User: The target is a CENP-V/GFA domain-containing protein from Paracoccaceae.

Target sequence: MRWTCNCGQVELSVTPGDGTRIVCYCASCQRFANAFGAGDTLDPAGGADLYQTAPDRVTITKGADKLSWVKFTPKGPNRWFTTCCRTPMANSLGTRAIPFATVLSHNIDDKSGLGPVIARVNRKDATQTITEDPGSAGKAIRAFIWRALRSRLSGRYKRNPFFDANGTLIADGSPVDD

Starting binder: SEALKREMVSILIEDFEFLPDQPMVQEFMAKYAAKRAAGEPVAPEDADLAELLFQLEAGEQDTDELYDSLMRVLGFQ

Here is the predicted structure of the unmutated complex.
């Protein structure tokens, strides 16, 4: 699958099949979209469509020098966006030791590789009633545990698009304000 | 093998202790607890996951206990 920013200068390659598609309604996901003028990428109830996968399945194929990140909370993820057109792109942790990545599905060209939405999570923050099936958060959590364990045992977690060879983030960002 | 078992448990202790603090996981655990309090049936796989998450939150260190819980969650037992 190919993720492309709004202006075309940044591209990701995302290998399908090992990830889980979730919709997250948390206030932080909504804040990320709205602060970047991308509120139209949320569903009517404020849900962000995310592809949760292992970081080694994600490659920055174009525009790696056009990235930055923001944190909205001290314990929250690094929220990656493109500096060329301010397109919300992905979420990571502050360390590659925990192999976690989400890619925002809106800008993925061919969505057939995402699979079905398996869970709608953090629903207390939804801005209106959600009529869709909430699915199984347990299935998504189990899938993460299995992906992360395989990544650690194989050593693949060291291949992370958001970190350099020394385990340092590839771009400067804006840490959380108090 | 015994070496693989210990490595898997070591990864679980070191790298997954953050899971109980995640809002998505807290939502799952709250829903699980509410079903139990109401006497509603819970899926066996959700009960297995909830037990592992309780062990991680409690700081469980017993290799056999954690390995058995992990194998149930992954569907190998």
């Amino acid at each position: 699958m190919r993720w492309t920013c709004n202006c075309g200068q940044v591209e990701l390659s995302v290998t399908p099949g090992d990830g889980t598609r979730i919709v997250c309604y948390c206030a932080s996901c909504q804040r990320f979209a709205n602060a970047f003028g991308a509120g139209d990428t949320l569903d009517p109830a404020g849900g962000a469509d995310l592809y949760q996968t292992a970081p080694d399945r994600v490659t920055i194929t174009k525009g790696a020098d056009k990235l930055s990140w923001v944190k909205f909370t001290p314990k929250g993820p690094n929220r990656w966006f493109t500096t060329c057109c301010r397109t919300p792109m992905a979420n990571s942790l502050g360390t590659r030791a925990i192999p976690f990545a989400t890619v925002l599905s809106h800008n993925i060209d061919d969505k057939s590789g995402l699979g079905p939405v398996i869970a709608r999570v953090n629903r207390k923050d939804a801005t209106q009633t959600i009529t869709e099936d909430p699915g199984s958060a347990g299935k998504a959590i189990r899938a993460f545990i299995w992906r992360a364990l395989r990544s650690r045992l194989s050593g693949r977690y060291k291949r992370n698009p958001f970190f350099d060879a020394n385990g340092t983030l590839i771009a400067d960002g804006s840490p959380v304000d108090d | 093998s015994e070496a693989l078992k210990r490595e898997m448990v070591s990864i679980l202790i070191e790298d997954f202790e953050f899971l109980p603090d995640q809002p998505m996981v807290q939502e799952f655990m709250a829903k699980y607890a509410a079903k139990r309090a109401a006497g509603e049936p819970v899926a066996p796989e959700d009960a297995d996951l909830a037990e592992l998450l309780f062990q991680l939150e409690a700081g469980e260190q017993d290799t056999d206990e954690l390995y058995d819980s992990l194998m149930r969650v992954l569907g190998f037992q």

All the structures and changes in binding discussed here come from computation, not measurement.

What happens with F to Q at binder position 28, together with D to W at 46?

Expert: The pair is predicted to be very harmful. In the starting design, F28 in helix 2 rests against the target's G138 and I141, while D46 in helix 3 forms a salt bridge with its R142. The variant has no reliable pose, and neither swap can be blamed alone.

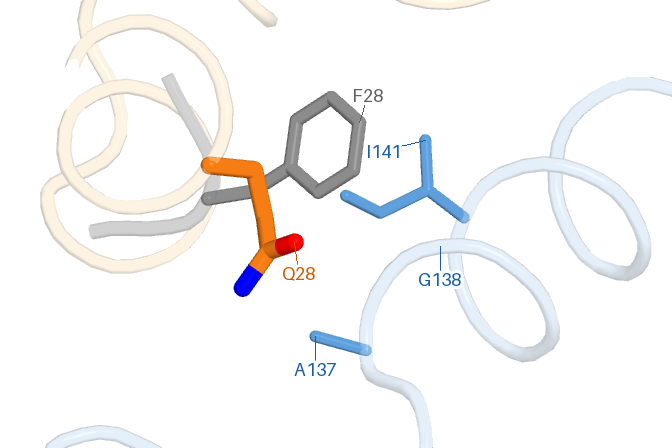
F to Q at 28 near the target's G138 and I141, with the old side chain gray, the new one orange and target residues blue. Throughout, dashed lines are the polar contacts of just the one model drawn; the text goes by what most predictions agree on, which may be fewer bonds.

User: And M to N at position 8?

Expert: This swap is predicted to be harmless. M8 in helix 1 lies against the target's L153, which the shorter, polar asparagine only grazes. The binder's L12 picks up contact with L153, perhaps compensating. The baseline keeps M8.

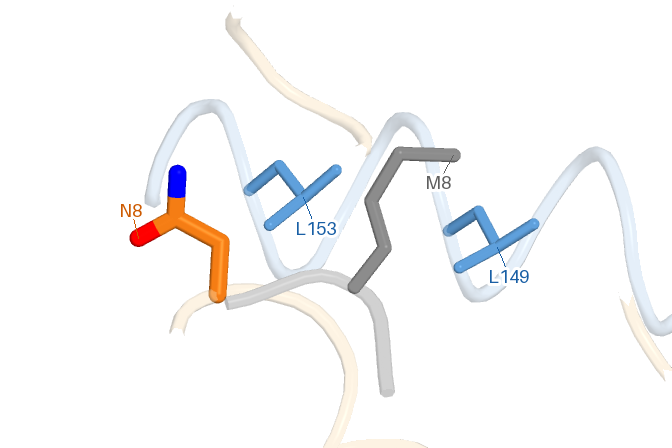
M to N at 8, with the target's L149 and L153.

User: What about E to R at position 7?

Expert: It is predicted to be very helpful, and becomes the baseline. Like glutamate, arginine lies against the target's L153, but it also hydrogen bonds to the backbone of R152. The binder's L4 now reaches L153 too. Arginine's length and ability to donate hydrogen bonds probably secure this end of helix 1.

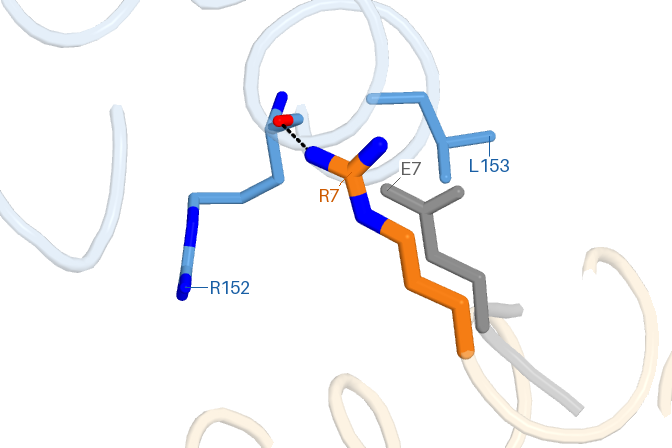
E to R at 7, with the target's R152 and L153.

User: How does L to D at position 49 fare?

Expert: The prediction is that it is very harmful. L49 in helix 3 sits against the target's G138, I141 and R142, and with aspartate no dependable pose emerges. Burying a charge against this largely nonpolar patch is probably costly, even with an arginine nearby.

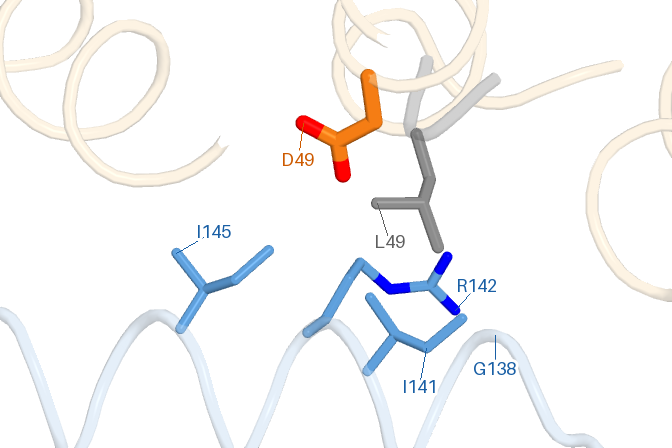
L to D at 49, with the target's G138, I141, R142 and I145.

User: Suppose we make R to E at 36 and F to H at 76?

Expert: Together they are predicted to be harmless, and are not kept. Position 36 has no lasting target contact with either residue. Histidine at 76, in the binder's tail, gives up phenylalanine's contact with the target's W146, suggesting that contact is dispensable.

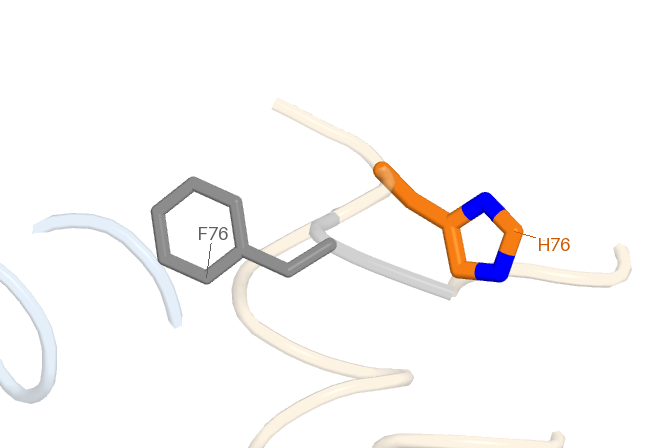
F to H at 76, with the old binder laid onto the new pose and no target residue close enough to draw.

User: What does E to M at position 27 do?

Expert: It is predicted to be severely harmful. E27 in helix 2 touches the target's V121 and N122 and hydrogen bonds to the backbone of N122 and R123. Methionine retains only the V121 contact, and the binder's M24 loses its backbone hydrogen bond to N122. This target loop seems to prefer a polar partner.

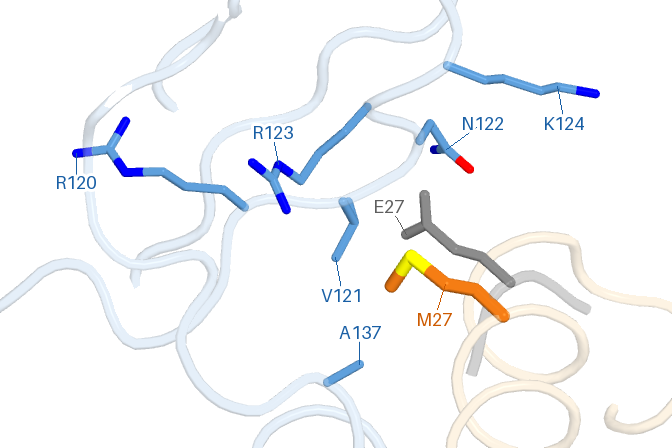
E to M at 27, with the target's V121, N122 and R123.

User: And F to Y at position 28?

Expert: That is predicted to be harmful. Tyrosine keeps phenylalanine's contacts with the target's G138 and I141 and adds A137, but the binder's E45 loses a backbone hydrogen bond to R142. Harmless variants can lose that bond too, so the contacts leave the cause unclear.

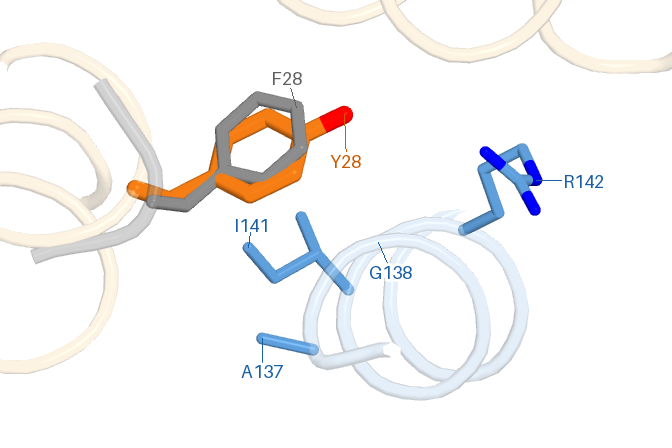
F to Y at 28, with the target's A137, G138, I141 and R142.

User: What about E to W at position 27?

Expert: Tryptophan is predicted to be very harmful. It lies against the target's V121, N122 and R123, yet glutamate's hydrogen bonds disappear, as does the one from the binder's M24. As with methionine, nonpolar contact apparently cannot replace the carboxylate.

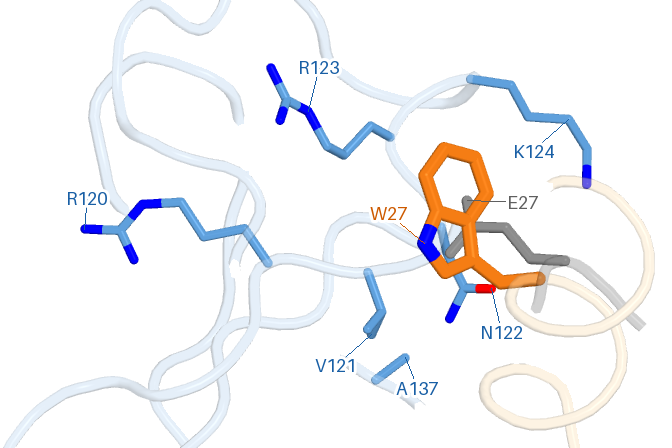
E to W at 27, with the target's V121, N122 and R123.

User: How about D to L at position 15?

Expert: This variant is predicted to be helpful and becomes the baseline. D15 in helix 1 forms a salt bridge with the target's R152, whereas leucine nestles against I98, F144 and A148. The binder's E14 takes over the bridge and its D21 gains one with the target's K75, although its F16 loses contact with I145 and A148. The gain plausibly comes from covering a hydrophobic patch while R152 keeps a partner.

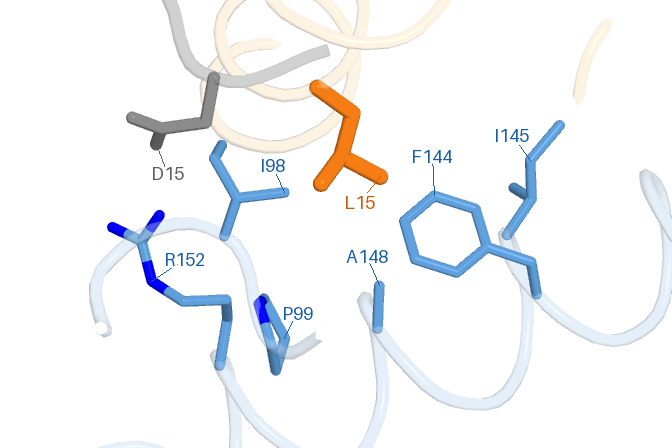
D to L at 15, with the target's I98, F144, A148 and R152.

User: What if F to Q at 28 comes with D to E at 46?

Expert: The combination is predicted to be harmless, so the baseline stands. Glutamine still touches the target's I141, trading G138 for A137. Glutamate loses the R142 salt bridge and only brushes S136 and G138. This casts suspicion on W46 in the earlier pairing, though the baseline has since changed.

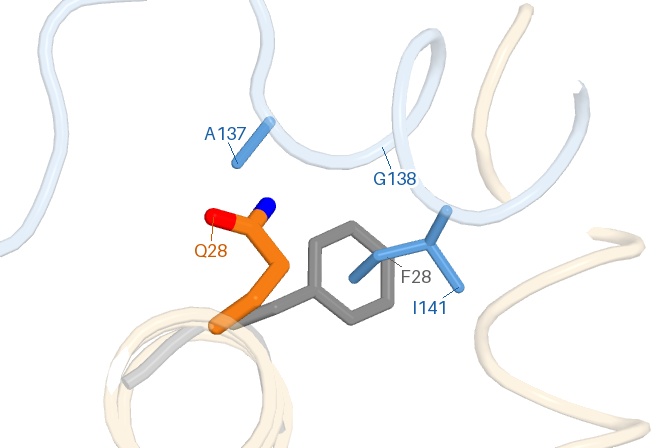
F to Q at 28, with the target's A137, G138 and I141.

User: And L to R at both 15 and 49?

Expert: These swaps are predicted to be very harmful. L15 covers the target's I98, F144 and A148, and L49 its G138, I141 and R142. With arginines there, no trustworthy pose is found. Long, charged side chains probably suit these patches poorly, but their separate effects are unknown.

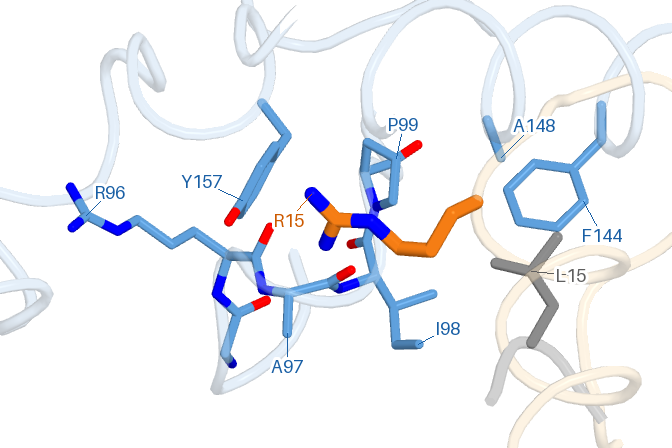
L to R at 15, with the variant laid onto the earlier design's pose, near the target's I98, F144 and A148.

User: What comes of L to E at 19 with E to V at 27?

Expert: The result is predicted to be harmful. Glutamate at 19 abandons leucine's contacts with the target's F144 and I145. Valine at 27 hardly reaches N122, and the hydrogen bonds from binder positions 24 and 27 to that residue vanish. Either swap could be responsible.

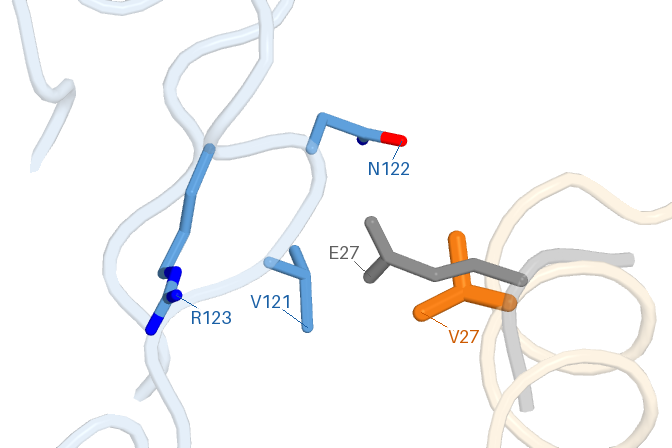
E to V at 27, with the target's V121, N122 and R123.

User: How about E to D at 27 and L to V at 49?

Expert: Both together are predicted to be harmless, and neither is carried forward. Aspartate loses the hydrogen bond to the target's N122, so that bond alone cannot explain the preference at 27. Valine stays against the target's G138 and I141 but leaves R142. Preserving an acid at 27 and a hydrophobic residue at 49 may be enough.

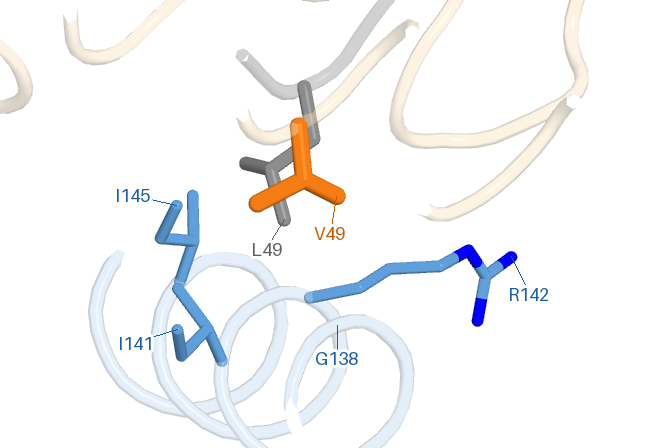
L to V at 49, with the target's G138, I141, R142 and I145.

User: And P to K at 20 with V to M at 42?

Expert: The pair is predicted to be helpful, and both enter the baseline. Neither position, in helix 1 and a loop respectively, holds a steady target contact before or after. The binder's M24 gains contact with the target's A137, while its E27 loses the hydrogen bond to N122. These shifts do not explain the improvement.

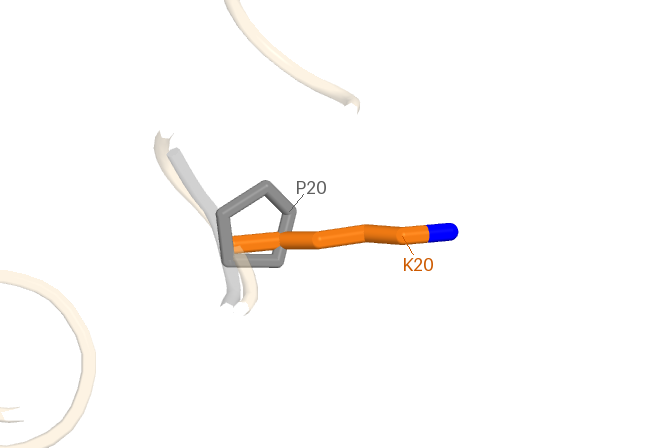
P to K at 20, with no target residue close enough to draw.

User: What about D to A at 46 and F to L at 76?

Expert: This variant is predicted to be harmless, leaving the baseline unchanged. Alanine gives up the salt bridge to the target's R142, which instead hydrogen bonds to the backbone of the binder's V73 and L74. Leucine rests on the target's W146 as phenylalanine does.

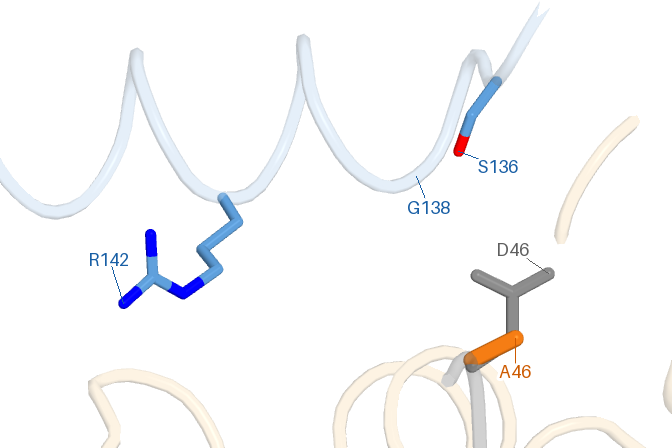
D to A at 46, with the target's S136, G138 and R142.

User: Which design is best overall, and what does this target want?

Expert: The best carries E to R at 7, D to L at 15, P to K at 20 and V to M at 42, and is predicted to bind far better than the start.

Its sequence: SEALKRRMVSILIELFEFLKDQPMVQEFMAKYAAKRAAGEPMAPEDADLAELLFQLEAGEQDTDELYDSLMRVLGFQ

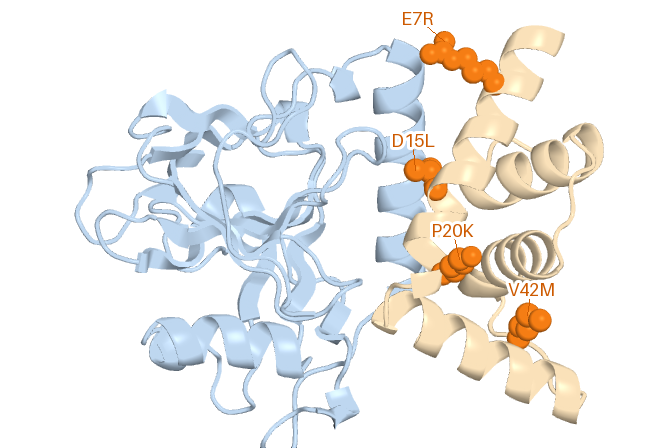
The final complex, with the target pale blue, the binder pale orange and side chains that differ from the start as orange spheres.

The predictions favor hydrophobic coverage of the target's helical face around I141 to L153, and of nearby I98. Leucine suits binder position 15, and leucine or valine suits 49. The binder's I11, F18, M24, V25 and L74 also line this interface, though no swap tests them.

Around that core, the predictions favor arginine at 7 to reach the target's R152 backbone, and an acid at 27 beside its N122 loop. Binder positions 8 and 76 look tolerant, and the salt bridge from 46 appears optional. Position 28 accepts phenylalanine, or glutamine in one pairing.

They argue against aspartate at 49, methionine or tryptophan at 27, and tyrosine at 28. Arginine at 15 or 49, glutamate at 19, valine at 27 and tryptophan at 46 are also suspect, although each appears only alongside another swap.